# Fitting a nanobody to the strands of a lipocalin-like protein

A surface made of β-strands poses an awkward chemical problem. Its exposed backbone and charged side chains are comfortable in water, so a binder has to repay the hydrogen bonds it displaces while finding something nonpolar to rest against. Our site, on a lipocalin-like domain-containing protein from Dyadobacter, mixed glutamates, lysines and glycines along its strands, with a tryptophan in a nearby loop. All the structures and binding effects here were predicted, and none was measured.

The target sequence: MKKVISLISFTLLFGLTAFQCSDSDAEGEQRLCCAMPPCSDVASLSGTWRLVAYQNNVSGILDSDPDIEGRGVVFTFTDSGKDGKINGHTVANEIEGAYTISSACGLTIDTFGGTKVGEPGWSGKAWLASGATGSYKRNGNQLVLGFQNGEYRMIFKKQ

The starting nanobody: QLQLVESGGGLVQAGGSLRLSCTASGFSFVMGWFRQGPGKEREFVASIRWISGKTYYADSVKGRFTISRDNAKNTLYLQMNSLKSEDTAVYYCAAITRAYYPSPTREESFDYWGKGTRVTVSS

Structure prediction before any mutation:
């Protein structure tokens, strides 16, 4: 019996998924409960996304936007094929960058830069590093970015 | 180490047009044009954020000048139309290579400069 499907379909309304293996079947059978969900529902980051929170990769603790009514951190991603551009702003600054996407939801930030005036600490953590490699996960109106050796992942909602 | 080489300056009559070019030897986040007229301080003319293509213009040139770039050639352009005698200056190509900079229009943000090309607008 594959119990994971009923649990996933009802308990996780926000599209957060985890694979589960409830038993070990004999060879030759596909384990639906151990199947990794698709890393993304589309192979594209395109869209305008507002940063909601950073999530610590170890503890799972959320560091949420302290001013949800404010200007916020909003990135517009625009990709064609594997190459993309980032435009947008943090709370205090204008930013731009370029990225490359690859198989298995791979992501490389090729360049990232912008203005740098005074900025709230939460917003400052949103600055991406040129050359950073990581992954993306897009489910409906949620986008999650994670980078190798990063302490946290970035959780965005579609605007 | 970034090299910026301007070209296209010259003598032109008022009301005429001129196109300046600047070839860069490498990547920068912002490229732009500044100018220095006789007896004047160097002033901002126009700039473009290289990745996005977002442009900025001094008020004195809006509607007359158009900044553009060719990513493949690492070349910046300034199309100058409806030229006036006040546009007479040495025009400098400039670049911001640092990922973080105070402003895309302030001289202090630009860390590399060309040698300049002279534009003379006669009446």
């Amino acid at each position: 019996m594959k119990k994971v499907i009923s649990l996933i379909s009802f308990t996780l309304l926000f599209g957060l998924t985890a694979f589960q293996c409830s038993d070990s079947d004999a060879e030759g059978e596909q384990r639906l409960c151990c199947a990794m969900p698709p890393c993304s529902d589309v192979a594209s980051l395109s869209g305008t996304w507002r940063l909601v929170a950073y999530q610590n990769n170890v503890s799972g603790i959320l560091d949420s936007d302290p001013d949800i009514e404010g200007r916020g951190v909003v990135f517009t991603f625009t990709d064609s094929g594997k190459d993309g551009k980032i435009n947008g702003h943090t709370v205090a600054n204008e930013i731009e960058g370029a990225y490359t996407i690859s198989s298995a939801c791979g992501l490389t930030i090729d360049t990232f830069g912008g203005t740098k005036v005074g900025e709230p600490g939460w917003s400052g953590k949103a600055w991406l590093a040129s050359g950073a490699t990581g992954s993306y996960k897009r489910n409906g109106n949620q986008l999650v970015l994670g980078f190798q050796n990063g302490e946290y992942r970035m959780i965005f909602k579609k605007q | 180490q970034l090299q910026l080489v301007e070209s296209g300056g010259g003598l032109v009559q008022a009301g005429g047009s001129l196109r300046l070019s600047c070839t860069a030897s490498g990547f920068s986040f912002v490229m732009g044009w500044f100018r220095q007229g006789p007896g004047k301080e160097r002033e901002f003319v126009a700039s473009i954020r290289w990745i996005s293509g977002k442009t900025y213009y001094a008020d004195s040139v809006k509607g007359r000048f158009t900044i553009s770039r060719d990513n493949a050639k690492n070349t910046l352009y300034l199309q100058m139309n409806s030229l006036k005698s006040e546009d007479t200056a040495v025009y400098y190509c400039a670049a911001i290579t640092r990922a973080y900079y105070p402003s895309p229009t302030r001289e202090e943000s630009f860390d590399y400069w060309g040698k300049g090309t002279r534009v003379t607008v006669s009446s």

Numbering ran sequentially along each chain, not by an antibody scheme. In the starting model, binder Arg49, Ile51 and Ser52 gathered around target Glu96. Binder Ala99, Tyr100 and Tyr101 lay along target Gly114 to Lys116, with binder Phe29 against the residues just before them. Each variant was made from, and compared with, the best design so far, which we will call the reference.

## 1. Phe29Leu and Pro104Asn

Under Phe29Leu and Pro104Asn, predicted affinity for the target went down sharply. Binder Phe29 had rested on target Phe112 and Gly113, while Pro104 only grazed target Thr115. The variant had no reliable pose. Leucine may have covered that patch less well than a flat ring, or losing proline may have loosened the binder's loop.

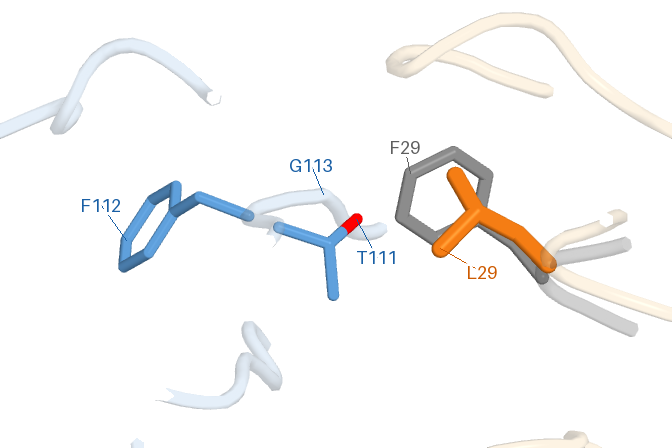
Phe29Leu, with the old side chain in gray, the new one in orange, and target Thr111, Phe112 and Gly113 in blue. Only one of the repeated predictions is pictured each time, with dashes for its possible hydrogen bonds; the text follows the consensus of the predictions, so the two can differ.

## 2. Arg49Asn and Ile51Gln

When Arg49Asn and Ile51Gln were introduced, the computed verdict for binding was severe impairment. Binder Arg49 had formed a salt bridge with target Glu96 and a hydrogen bond to the backbone of Ile95. Binder Ile51 had nestled against target Lys85, Glu96 and Gly97. A charge and a hydrophobic side chain disappeared together, and no trustworthy pose emerged to show which mattered.

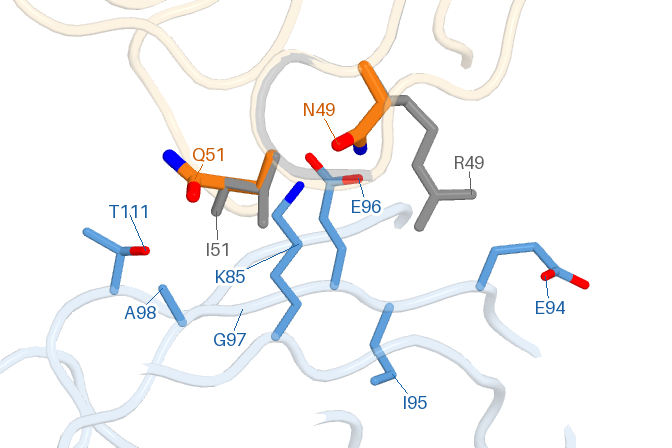
Arg49Asn and Ile51Gln, laid onto the reference pose, near target Lys85, Ile95, Glu96 and Gly97.

## 3. Lys54Arg and Tyr101His

We looked next at Lys54Arg with Tyr101His, and the predicted call was greatly reduced binding. Binder Lys54 had hardly reached target Glu94. Binder Tyr101, though, had lain on target Gly114 and Thr115, its backbone hydrogen-bonded to those of Gly114 and Lys116. That made the smaller, more polar histidine the likelier culprit, although the variant could not be placed with confidence.

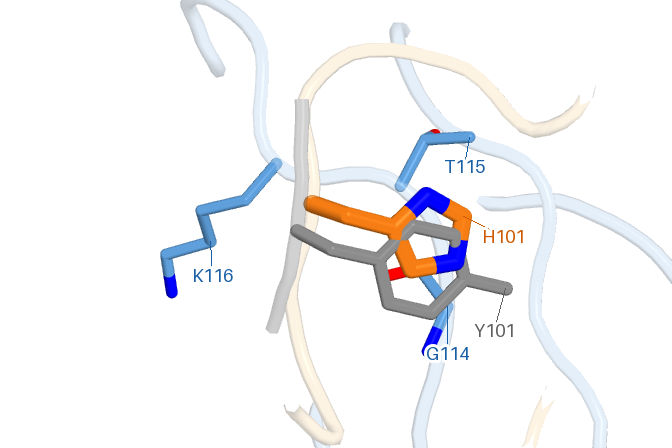
Tyr101His beside target Gly114, Thr115 and Lys116.

## 4. Ile51Tyr

Under Ile51Tyr alone, modelled affinity went down. Isoleucine had fitted against target Lys85, Glu96 and Gly97, whereas tyrosine gave no dependable pose. A glycine leaves room on a strand for a visiting side chain, but perhaps not enough here for a rigid phenol ring.

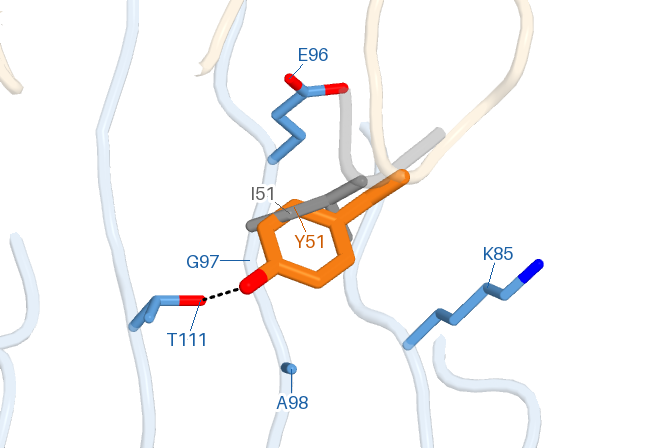
Ile51Tyr near target Lys85, Glu96, Gly97 and Thr111.

## 5. Ile51Val

With Ile51Val introduced, the predicted verdict for binding was impairment. Valine keeps isoleucine's branching but is a carbon shorter, so it may have fallen short of the surface around target Gly97. Its pose was uncertain, but going smaller had helped no more than going larger.

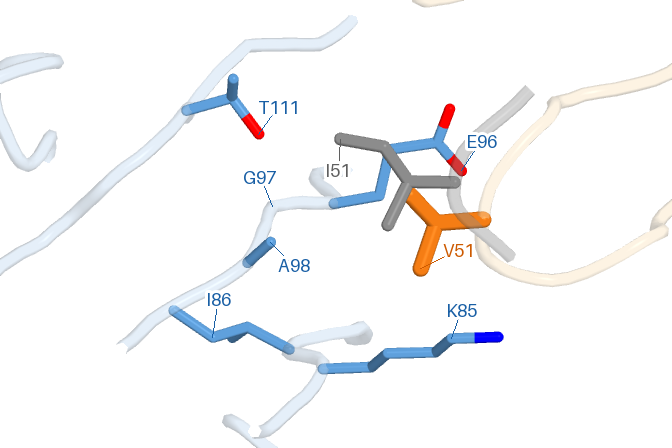
Ile51Val near target Lys85, Ile86, Glu96 and Gly97.

## 6. Ile51Leu and Thr97Ser

Next came Ile51Leu with Thr97Ser, and the predicted call was reduced binding. Binder Leu51 still met target Glu96 and Gly97 but no longer touched Lys85. Since leucine and isoleucine are isomers, this suggested that shape mattered beyond greasiness. Binder position 97 had no lasting contact with the target before or after, although an indirect effect remained possible.

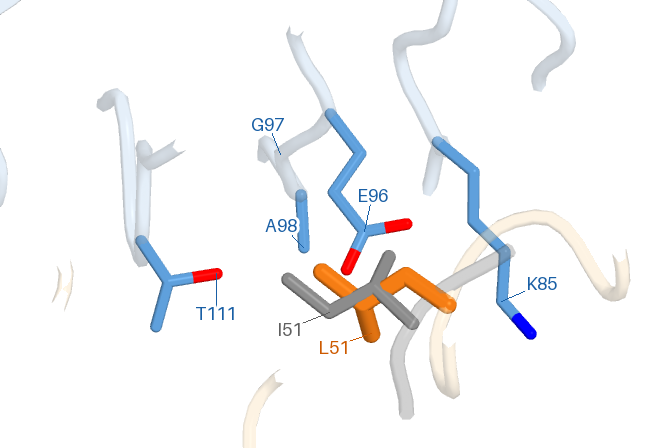
Ile51Leu with target Lys85, Glu96, Gly97 and Thr111.

## 7. Tyr101Asn

Under Tyr101Asn, expected affinity fell steeply. Asparagine could in principle make the same backbone hydrogen bonds to target Gly114 and Lys116, yet no convincing pose remained. The binder's tyrosine ring, lying over target Gly114 and Thr115, had plausibly held that backbone pairing in place.

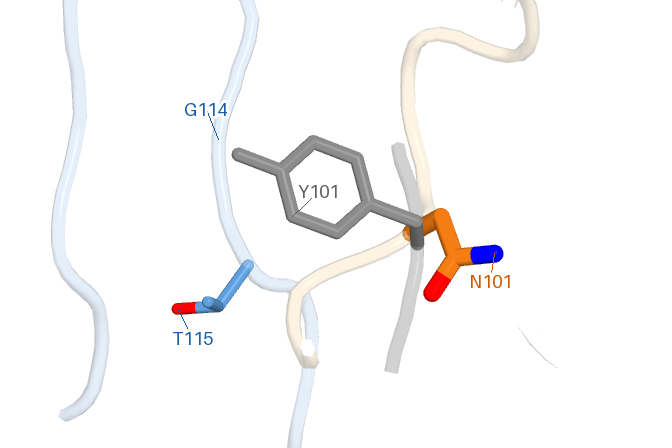
Tyr101Asn, laid onto the reference pose, beside target Gly114 and Thr115.

## 8. Ile51Trp and Tyr100Trp

When Ile51Trp and Tyr100Trp went in, the computed verdict was much weaker binding. Binder Tyr100 had leaned on target Lys116 and Trp127, and binder Ile51 on the patch around Gly97. Both regions now had to accommodate a bulky indole. Crowding was a reasonable guess, but there was no settled pose to confirm it.

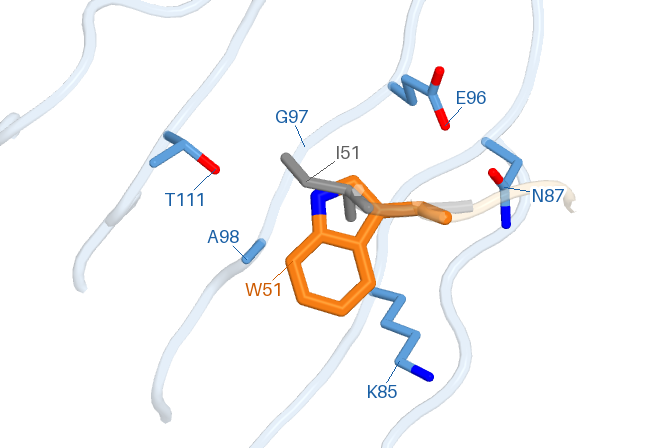
Ile51Trp near target Lys85, Asn87, Glu96 and Gly97.

## 9. Ile51Asn and Tyr100Thr

We turned to Ile51Asn with Tyr100Thr, where the predicted call was a large loss of binding. Small polar side chains replaced those that had covered target Gly97 and Trp127, and the complex could not be modelled reliably. Less buried nonpolar surface was a likely cause, though neither mutation could be blamed separately.

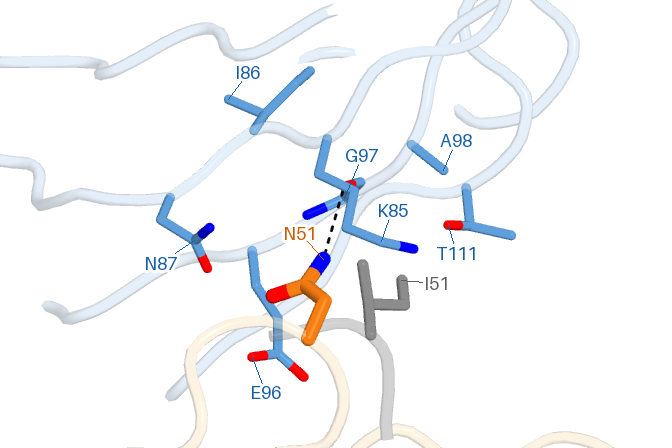
Ile51Asn near target Lys85, Asn87, Glu96 and Gly97.

## 10. Arg49Asn and Ile51Tyr

Under Arg49Asn and Ile51Tyr, predicted affinity dropped a long way. The arrangement around target Glu96 gave way to an uncertain pose. Ile51Tyr alone had cost less, so asparagine at binder position 49 appeared to add harm, perhaps by giving up arginine's contacts without a well-placed substitute.

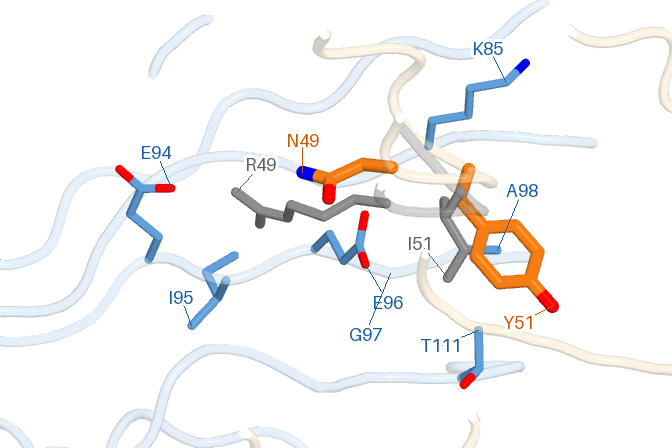
Arg49Asn and Ile51Tyr with target Lys85, Glu94, Ile95, Glu96 and Gly97.

## 11. Arg49Thr

When Arg49Thr was introduced, the predicted verdict for binding was improvement, and this variant became the reference. The binder gave up its salt bridge to target Glu96 and its bond to the Ile95 backbone, and Thr49 simply hydrogen-bonded to Glu96. Why might that be enough? An exposed salt bridge often earns little once desolvation and the ordering of a long side chain are paid for. Threonine may have engaged the same glutamate more cheaply.

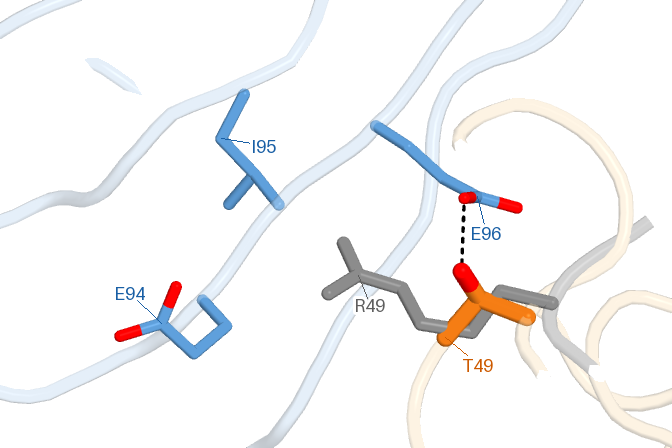
Arg49Thr beside target Glu94, Ile95 and Glu96.

## 12. Thr49Arg and Ala99Pro

For Thr49Arg with Ala99Pro, the predicted call was strongly reduced binding. In place of threonine's hydrogen bond, binder Arg49 made salt bridges with target Glu94 and Glu96 and bonded to the Ile95 backbone. Binder Pro99 kept alanine's backbone bond to target Gly114, so the contacts did not explain the loss. Undoing the previous gain presumably contributed, and proline may also have strained the loop. Thr49 stayed.

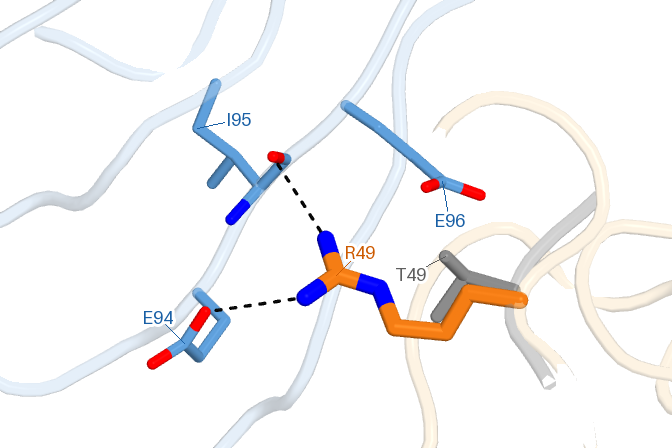
Thr49Arg beside target Glu94, Ile95 and Glu96.

## 13. Lys54Arg and Tyr100Met

Under Lys54Arg and Tyr100Met, computed affinity went up, and both were carried forward. In the reference, binder Lys54 had formed a salt bridge with target Glu94, which Arg54 now merely brushed. Binder Met100 kept tyrosine's partners, target Lys116 and Trp127. The contacts offered no obvious reason for the gain. Flexible methionine may have settled better against the indole, but neither mutation was tested alone.

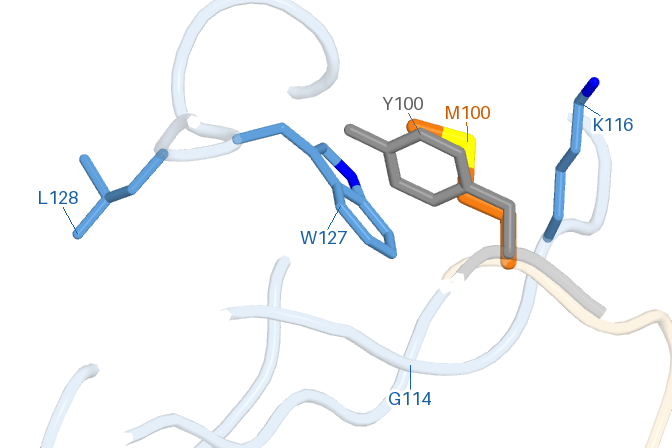
Tyr100Met with target Gly114, Lys116, Trp127 and Leu128.

## 14. Ser52Ile and Ala99Ser

Once Ser52Ile and Ala99Ser were introduced, the modelled verdict for binding was improvement, giving a new reference. Binder Ile52 lost serine's side-chain hydrogen bond to target Glu96 but kept the backbone bond, and its packing spread from Asn87 and Glu96 to include Lys85 and Ile86. Binder Ser99 retained the backbone bond to target Gly114.

Elsewhere, binder Phe29 reached target Thr111, the backbone of binder Ile51 bonded to target Lys85, and binder Arg54 bonded to the backbone of target Ile95. Broader nonpolar contact may have seated the whole loop better, though the credit belonged to the pair.

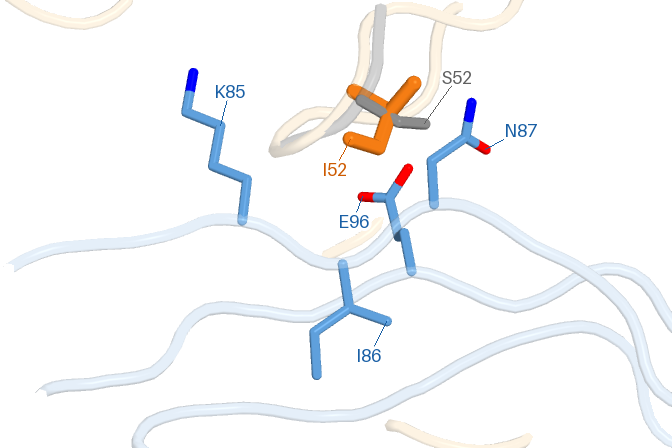
Ser52Ile with target Lys85, Ile86, Asn87 and Glu96.

## 15. Ile52Glu

We then looked at Ile52Glu, and the predicted call was far weaker binding. The backbone bond to target Glu96 survived, but isoleucine's packing vanished and the new carboxylate sat near target Glu94. Binder Ile51 lost its bond to target Lys85 and its contact with Gly97, and binder Arg54 lost a bond to target Asn87. New contacts from binder Trp50 to target Glu96, Gly97 and Thr111 did not compensate. Charge repulsion and lost packing probably shifted the loop.

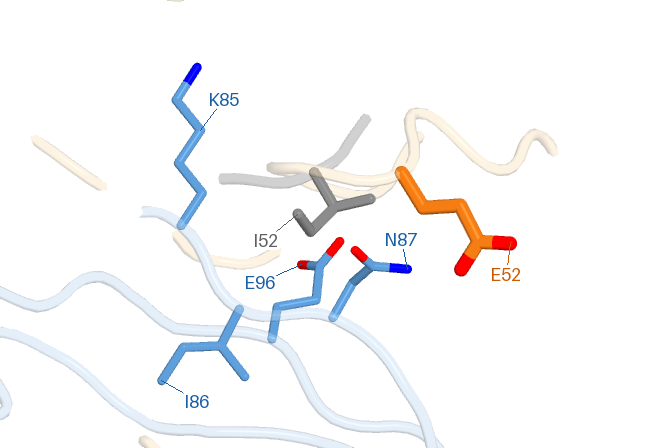
Ile52Glu with target Lys85, Ile86, Asn87 and Glu96.

## 16. Arg54Val

Under Arg54Val, predicted affinity fell heavily. Binder Arg54 had hydrogen-bonded to target Asn87 and the backbone of Ile95, whereas valine made no persistent contact. A position that began at the fringe of the interface now seemed to need a long side chain able to donate hydrogen bonds.

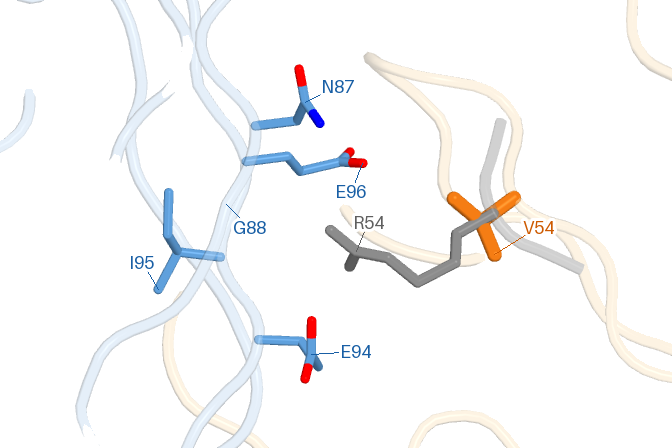
Arg54Val near target Asn87, Gly88, Glu94 and Ile95.

## 17. Ile51Leu and Ile52Ser

With Ile51Leu and Ile52Ser introduced, the computed verdict for binding was impairment. Binder Leu51 held on to target Glu96 and Gly97 but let go of Lys85 and Thr111. Binder Ser52 regained its side-chain bond to target Glu96 while losing Lys85 and Ile86, and binder Phe29 slipped off target Thr111. The recovered hydrogen bond apparently did not repay what the isoleucines had supplied.

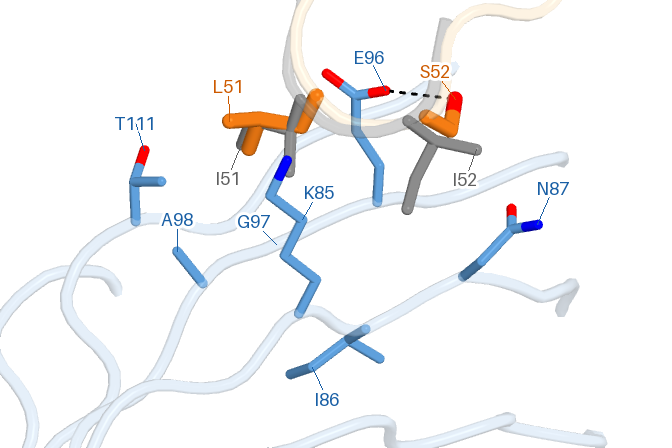
Ile51Leu and Ile52Ser with target Lys85, Ile86, Asn87, Glu96, Gly97 and Thr111.

## The resulting design and what the target wanted

The best design was variant 14, which carried Arg49Thr, Ser52Ile, Lys54Arg, Ala99Ser and Tyr100Met. It was predicted to bind far better than the starting nanobody, through a confidently modelled interface.

Its sequence: QLQLVESGGGLVQAGGSLRLSCTASGFSFVMGWFRQGPGKEREFVASITWIIGRTYYADSVKGRFTISRDNAKNTLYLQMNSLKSEDTAVYYCAAITRSMYPSPTREESFDYWGKGTRVTVSS

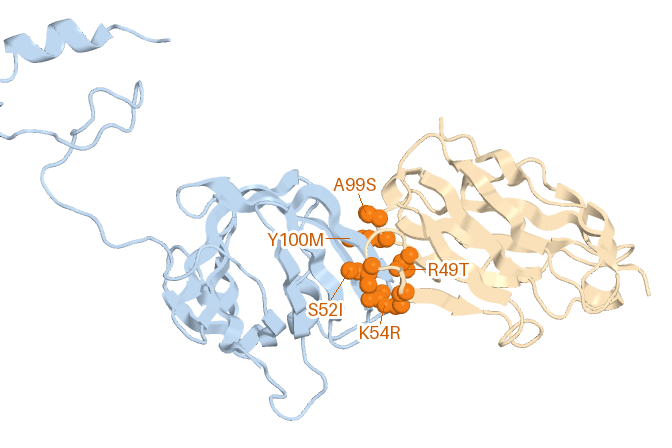
The whole final complex, with the target in pale blue, the binder in pale orange and the side chains that differ from the start as orange spheres.

The predictions favored backbone hydrogen bonds supported by well-shaped side chains. Around target Lys85 and Glu96, that meant isoleucines at binder positions 51 and 52, a short hydroxyl-bearing threonine at 49, and an arginine at 54 reaching target Asn87 and Ile95. Along target Thr111 to Lys116, it meant keeping the binder's Tyr101 ring and probably that of Phe29, with backbone pairing from positions 99 and 101. A small serine at 99 and a flexible methionine at 100, against target Trp127, were favored too, though each only alongside another mutation.

The predictions argued against a negative charge at binder position 52, a short nonpolar residue at 54, a small polar one at 101 and, less certainly, proline at 99. Every variant that replaced Ile51 fared worse. Salt bridges to the target's glutamates were no guarantee of better predicted binding, and the favored designs relied on close packing and well-placed hydrogen bonds.